The target is a PepSY domain-containing protein from Actinomycetota, possibly a single domain of it.

Target sequence: MFEAVEFIEIQEEGRPNPTPSERVLGTFADEQEAVAVGRAAKDQFHSEGRAEYAWWVVRNQGAQLANWIADSSNNQEFVLDLRTGQLVEVE

Starting binder: SKEEEKLYKIALKEFKKVMKKYPSKKGIEKVKKELVKIVRKYLPNDAVYQRRLMKEVFKFLREVRKQ

Folding the sequences together gives this model.
Amino acid sequence: MFEAVEFIEIQEEGRPNPTPSERVLGTFADEQEAVAVGRAAKDQFHSEGRAEYAWWVVRNQGAQLANWIADSSNNQEFVLDLRTGQLVEVE
Amino acid sequence: SKEEEKLYKIALKEFKKVMKKYPSKKGIEKVKKELVKIVRKYLPNDAVYQRRLMKEVFKFLREVRKQ
Repeated sequence: MFEAVEFIEIQEEGRPNPTPSERVLGTFADEQEAVAVGRAAKDQFHSEGRAEYAWWVVRNQGAQLANWIADSSNNQEFVLDLRTGQLVEVE
Repeated sequence: SKEEEKLYKIALKEFKKVMKKYPSKKGIEKVKKELVKIVRKYLPNDAVYQRRLMKEVFKFLREVRKQ
């Protein structure tokens, strides 16, 4: 089972590395569904015009498989994939 | 936590050495591979500190791609 987890960073002036809040989005049999749910949650969060940033991870039975990291200021998304040992830029 | 912060500082120090060793476009793939090794060793389940390291990667890629 694959768990999608969303993180939200509340931006505070003078604090470049805020502690994020964590929210479990759901558990899925299909890894790609977990990935899509995480991205959709981030896209919806961004569309709400909030000053916070969101990113997500996908876990298998508590182990983190990959970290989808979006940088909204540069429209960049990377997958830090611990299974394959690769850092992949998502196009 | 203080333990997680200590591991992050070690990981960051090691990653900075890697970026200094491979500061060009030719080294990008090596830097990416070494980052994942560092994360596996020190921060395998720490999404928060993994993101902090990725901010350094974003800066590195921007600087190198200007060359």

Every structure and every verdict on binding below comes from a computer prediction, not from a measurement.

## Trial 1: K33→R, A47→F, R51→K

Engineered into the starting design, the K33→R, A47→F and R51→K replacements are predicted to loosen binding to the target by a wide margin. The working design stays as it was. Before the change, the binder's A47, in helix 3, rests against the target's F7, while R51, one turn along, forms a salt bridge with E9 and lies against W55 and I69. K33, in helix 2, only grazes G85. The model finds no placement it trusts for the candidate, so there are no new contacts to compare. Phenylalanine is much bulkier than alanine and may crowd this spot, but three replacements arrive together and none can be singled out.

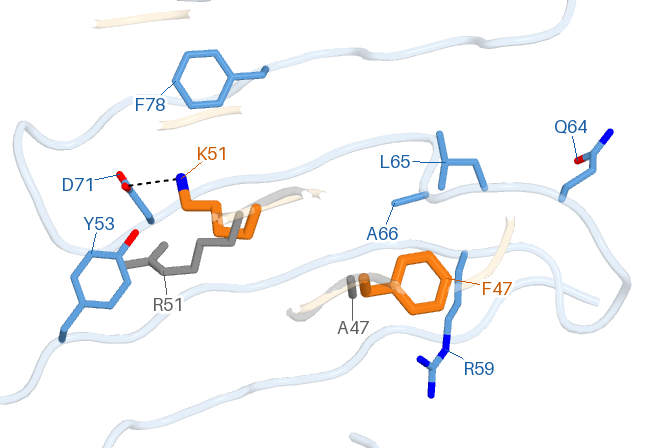
A47→F and R51→K in close-up, with the old side chains in gray, the new ones in orange and target residues including Y53, R59, Q64 and F78 in blue. In every panel, a dashed line is a polar contact in that particular model; a bond that most other predictions lack is treated as absent in the text.

## Trial 2: K55→L, F60→W

Annotated in brief, K55→L plus F60→W is probably a much worse binder, by prediction. The working design is kept. K55 sits in helix 3, where its side chain hydrogen-bonds to the backbone of the target's P16. F60, in the same helix, has no steady contact with the target. Once again the candidate gets no trustworthy placement, so what the new leucine and tryptophan would touch is unknown. Leucine cannot make the hydrogen bond that lysine made, which may matter, but the pair was tested as a pair.

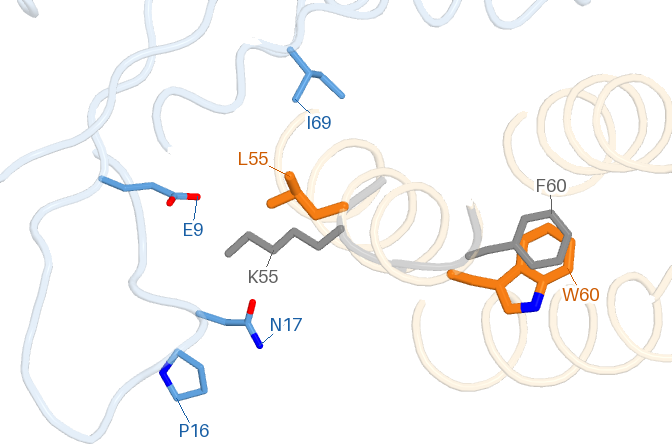
K55→L and F60→W laid onto the earlier design's pose, with target residues E9, P16, N17 and I69.

## Trial 3: V39→A, R51→A, V57→F

What V39→A, R51→A and V57→F do together, basically, is boost predicted binding, and the gain is a plain one. All three are carried forward. V39, in helix 2, touches L80 and L82 on the target; the smaller A39 keeps only L82. R51 gives up its salt bridge with E9 and its contact with I69, yet A51 still lies against W55, and its backbone now hydrogen-bonds to Y53. V57, in helix 3, had only brushed L87, whereas F57 rests on both F78 and L87. The larger aromatic side chain probably helps to fill that greasy patch, though the trial cannot separate its share from the others'.

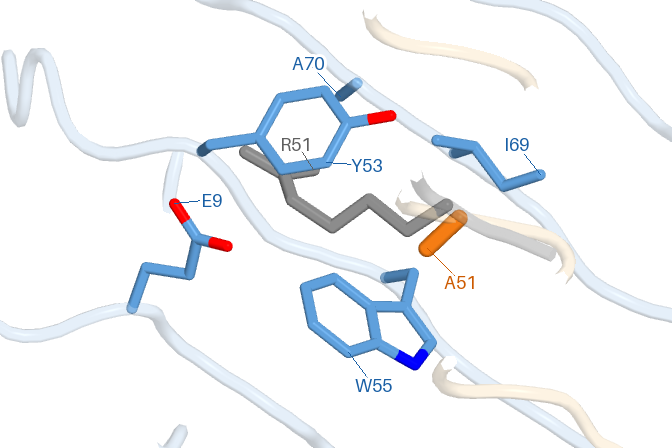
R51→A in close-up, with target residues E9, Y53, W55, I69 and A70.

## Trial 4: V48→P

The V48→P variant is predicted to bind the target far worse, so the working design does not change. This replacement stands alone, which makes the comparison clean. V48, near the start of helix 3, nestles against the target's F7 and W55; P48 merely grazes R59. The damage reaches further along the helix, where R52 loses its hydrogen bond to the backbone of N17, and K55 loses its bonds to N17 and to the backbone of P16. Proline fits poorly within most helices, so a disturbed helix is a likely reason.

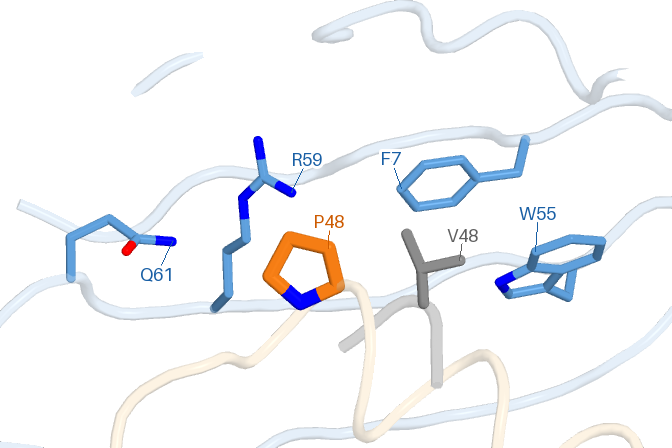
V48→P in close-up, with target residues F7, W55, R59 and Q61.

## Trial 5: L43→Y, Q50→S, R52→Y

L43→Y, Q50→S and R52→Y are worth a look together, because the trio is predicted to impair binding badly. None is kept. In helix 3, Q50 hydrogen-bonds to the target's Q64 and N67 and rests on L80; S50 only skims L80 and L82. R52 leaves N17, where it had a hydrogen bond to the backbone, and as tyrosine it leans on W55 instead. L43, in the loop before helix 3, barely meets L82 either way. Nearby, N45 and A47 lose their hydrogen bonds to Q64. Serine is shorter than glutamine, which may explain the lost reach at position 50, but the blame is shared among three.

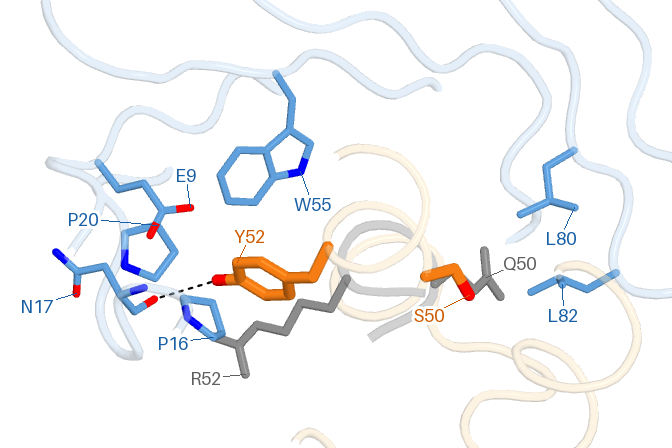
Q50→S and R52→Y in close-up, with target residues including N17, P20, W55, L80 and L82.

## Trial 6: K32→A, P44→S, K55→P

With K32→A, P44→S and K55→P installed, the binder is expected to prove a far inferior one, and the working design stands. K32, in helix 2, lies along the target's L87 and hydrogen-bonds to its backbone. P44, in the loop, has only faint contact with Q64 and L82. K55 is busy: it forms a salt bridge with E9, bonds to N17 and to the backbone of P16, and touches Y53. The candidate has no reliable predicted placement. Alanine and proline both lack lysine's charge, so these polar links would be gone, but which loss counts most is not shown.

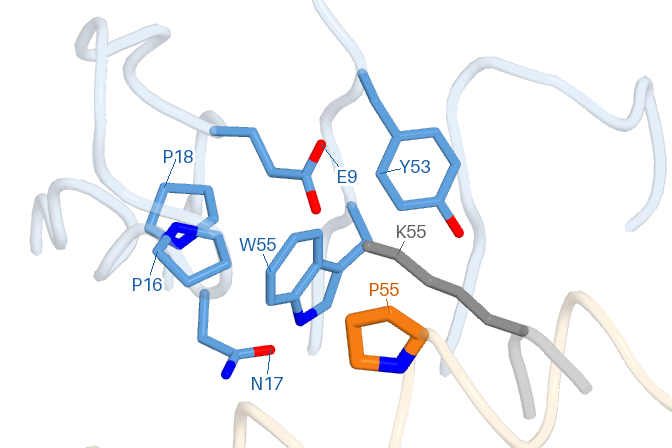
K55→P in close-up, with target residues including E9, P16, N17, Y53 and W55.

## Trial 7: F60→W

Engineered into the working design on its own, F60→W is predicted to tighten binding to the target, a plain improvement. It is carried forward. Position 60, in helix 3, has no steady contact with the target as phenylalanine, and none as tryptophan. The one recorded change is next door but one, where the binder's R62 now rests on the target's Q76. That is thin evidence, and the contacts do not really explain the gain.

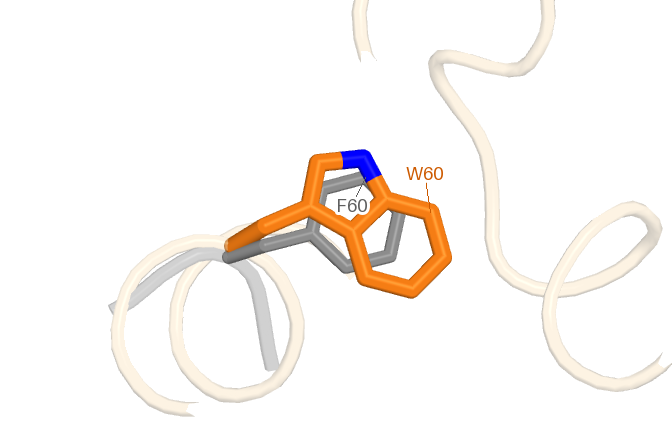
F60→W in close-up, with no target residue near enough to be drawn.

## Trial 8: D46→N, A47→F

For D46→N with A47→F, the note would read: probably a much worse binder, by prediction. The working design is unchanged. A47, at the start of helix 3, touches V57, and its backbone hydrogen-bonds to W55, Q64 and N67. F47 instead spreads over R59, Q64 and A66, and those backbone bonds are gone. D46, in the loop, moves from a faint touch on Q64 to no steady contact. N45 also loses its bond to the backbone of Q64. The larger ring gains surface contact but perhaps costs the close fit that alanine allows; D46→N may contribute too.

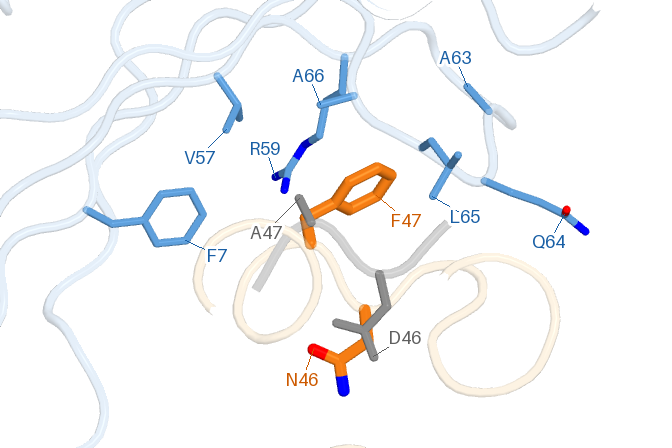
D46→N and A47→F in close-up, with target residues including V57, R59, Q64 and A66.

## Trial 9: R40→E, F57→Y, R65→S

What R40→E, F57→Y and R65→S do, basically, is sharply reduce predicted binding. All three are dropped. R40, in helix 2, lies on the target's L82 and hydrogen-bonds to its backbone. F57, in helix 3, covers F78 and L87, and R65, near the end of that helix, forms a salt bridge with E89. The candidate's placement cannot be trusted, so its contacts stay unread. Still, serine carries no charge to pair with E89, and glutamate reverses the charge at position 40. Either could hurt, and the trial does not say which does.

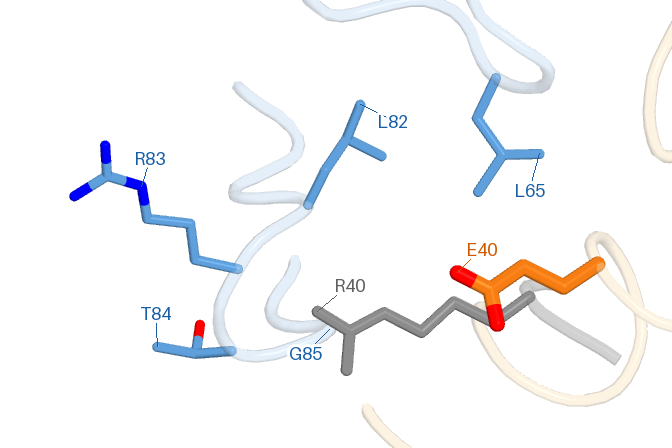
R40→E in close-up, with target residues L65, L82, R83, T84 and G85.

## Trial 10: P44→A, A51→Q, F58→L

The variant with P44→A, A51→Q and F58→L is predicted to bind the target far worse, and the working design is retained. A51 sits against Y53, W55 and I69, with a backbone hydrogen bond to Y53. Q51 turns to F7, W55 and N67, and bonds to N67. F58, also in helix 3, touches Y53, D71, Q76 and F78; L58 keeps F78 and picks up I69, but drops the rest. P44→A alters only weak loop contacts. Leucine lacks phenylalanine's flat ring and covers less here, a plausible part of the loss, though not one this trio isolates.

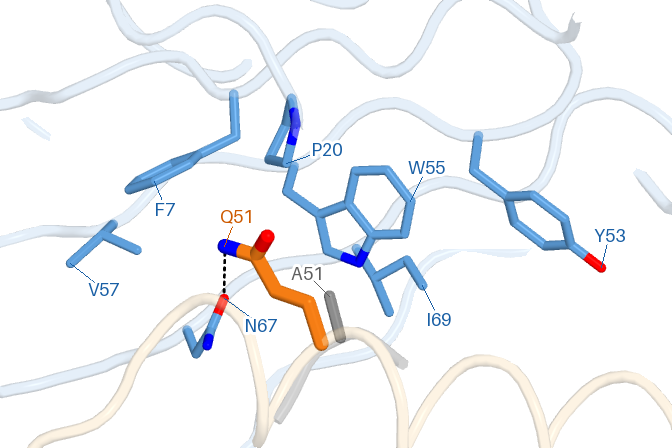
A51→Q in close-up, with target residues including F7, Y53, W55, N67 and I69.

## Trial 11: K6→R, K55→L

K6→R and K55→L are worth a look, because together they are predicted to improve binding to the target, again plainly. Both are carried forward. K6, in helix 1, has no steady target contact before or after. K55 surrenders a great deal: the salt bridge with E9, the bonds to N17 and to the backbone of P16, and its own backbone bond to Y53. In return, L55 rests on W55. Meanwhile, N45 now bonds to the backbone of A63, and D46 pairs with Q64, backbone to backbone. A greasy side chain suits the aromatic W55, which may outweigh the lost polar links, but K6→R was not tested apart.

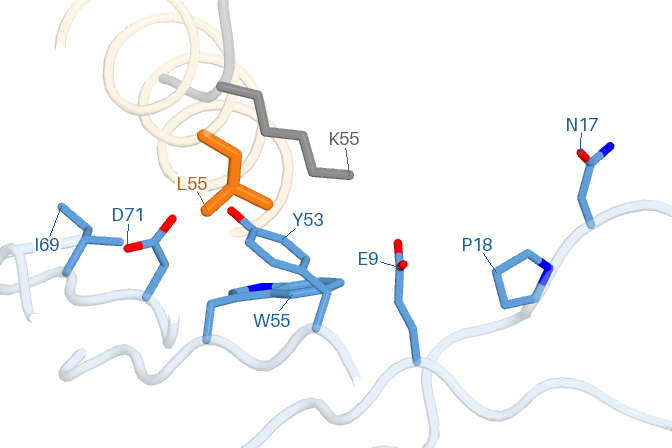
K55→L in close-up, with target residues including E9, N17, Y53 and W55.

## Trial 12: A51→P, F58→M

With A51→P and F58→M installed, the binder is expected to prove much inferior, so the working design stays. The direct contacts hardly move. P51 touches V57 just as A51 did, and M58 meets the same I69, A70, D71 and F78 as F58. The losses lie at the front of helix 3 and the loop before it, where N45 lets go of A63, and D46 and A47 both lose their backbone bonds to Q64. Proline's tendency to disrupt helices could account for that, but F58→M came along with it.

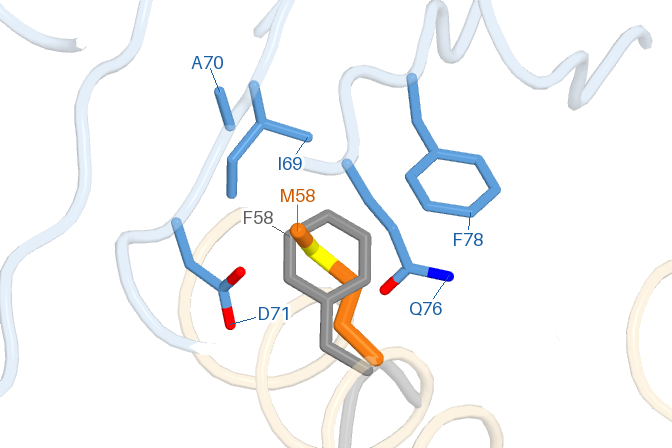
F58→M in close-up, with target residues I69, A70, D71, Q76 and F78.

## Trial 13: R40→Q, N45→V, R62→Y

Engineered into the working design, R40→Q, N45→V and R62→Y are predicted to loosen binding greatly. None is adopted. Q40 still bonds to the backbone of L82 but no longer to that of R83. N45 loses its bond to the backbone of A63, as V45 only brushes the area. In helix 3, R62 forms a salt bridge with the target's D71 and lies over S73 and N74; Y62 keeps just N74. Neither valine nor tyrosine can replace the polar or charged link it displaces, a likely cause shared across the set.

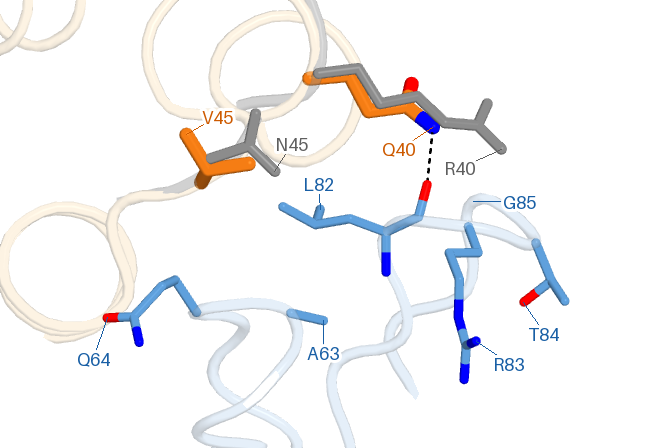
R40→Q and N45→V in close-up, with target residues including A63, Q64, L82 and R83.

## Trial 14: L55→M, F57→V, R62→N

In short, L55→M, F57→V and R62→N make for what is probably a much worse binder, by prediction. The working design is untouched. M55 actually touches more than L55 did, adding Y53 and D71 to W55. F57, however, rests on F78, while V57 only skims L87. N62 swaps the salt bridge with D71 for hydrogen bonds to N74 and Q76. N45 and D46 also lose their loop bonds. Valine is smaller than phenylalanine and probably leaves F78 less covered, though all three replacements share the result.

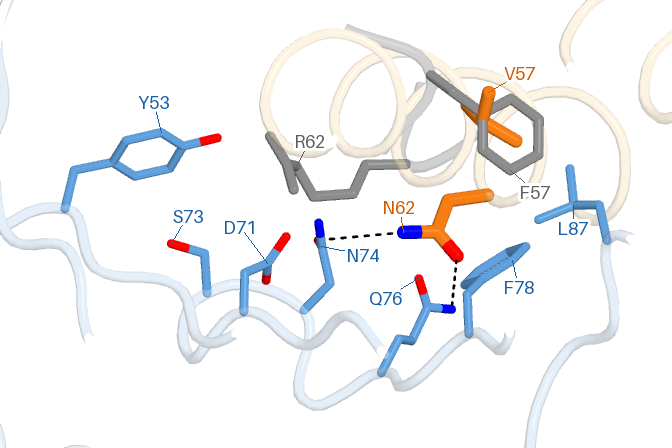
F57→V and R62→N in close-up, with target residues including D71, N74, Q76, F78 and L87.

## Trial 15: L35→F, R52→V

What L35→F and R52→V do, basically, is cut predicted binding heavily, and both are set aside. On paper the contacts look richer. F35, in helix 2, touches L80 as well as L87, and V52, in helix 3, rests on W55, where R52 had only light contact with P20 and W55. Against that, M54 comes away from F78, and N45 and D46 lose their bonds to A63 and Q64. The bulkier F35 may shift how the helices sit, but the contacts do not settle it.

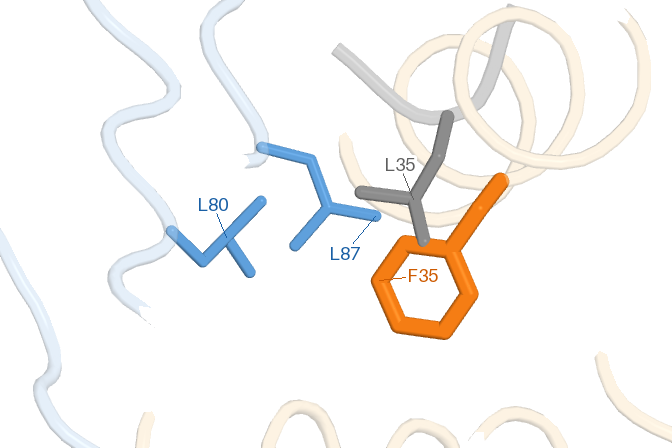
L35→F in close-up, with target residues L80 and L87.

## Trial 16: L61→Q

The L61→Q variant is predicted to bind the target far worse, and the working design remains in place. Here one replacement acts alone. L61, late in helix 3, lies against the target's F78; Q61 barely meets F78 and E89. R52 gains a salt bridge with E9, yet L35 comes off L87, and N45 and D46 lose their loop bonds. A polar glutamine is a poor partner for a greasy aromatic ring, the likeliest reading of the drop.

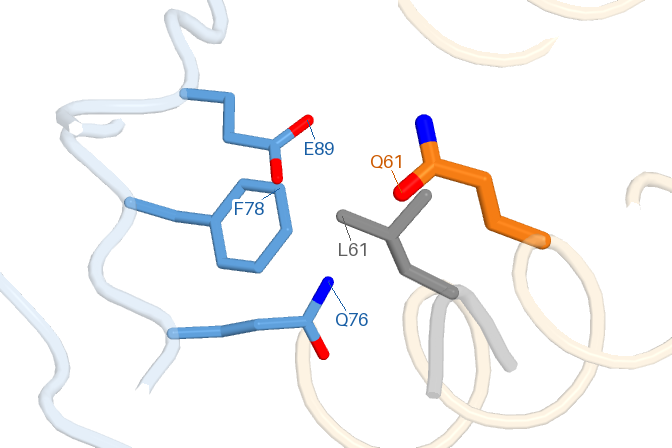
L61→Q in close-up, with target residues Q76, F78 and E89.

## The final design

The best design overall is the one built in trial 11, carrying K6→R, V39→A, R51→A, K55→L, V57→F and F60→W. It is predicted to bind far better than the starting design.

Final binder: SKEEERLYKIALKEFKKVMKKYPSKKGIEKVKKELVKIARKYLPNDAVYQARLMLEFFKWLREVRKQ

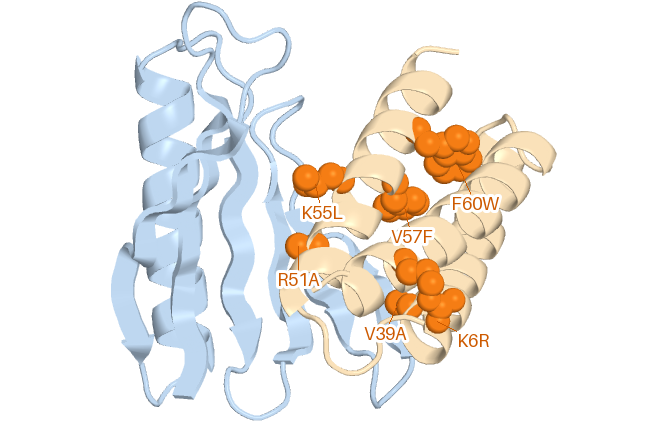
The whole final complex, with the target in pale blue, the binder in pale orange and the side chains that differ from the start as orange spheres.

## What this target wants from a binder

The predictions favor a greasy ridge along helix 3. M54, F57, F58 and L61 gather around the target's F78, with I69 and L87 close by. L61 has the clearest support, since glutamine there fails on its own. At 57, phenylalanine does well, while tyrosine and valine appear only in losing sets. At 58, leucine and methionine do too.

Near W55, the predictions favor leucine at 55, but with a caution: it fails alongside F60→W in the starting design and succeeds later alongside K6→R. Small residues look best at 47 and 51, where phenylalanine and glutamine, respectively, sit in losing groups. Proline is best kept out of helix 3: it fails alone at 48, and in company at 51 and 55.

Around the rim, polar and charged side chains seem worth keeping: K32 and R40 on the backbone near L82 and L87, N45 on A63, R62 facing D71, and R65 facing E89. Each was replaced only in company, so that advice is tentative. Not every charge pays, though, as the design improves in trials that remove the links from R51 and K55 to E9. And F60→W, helpful alone without touching the target, is a reminder that contacts do not tell the whole story.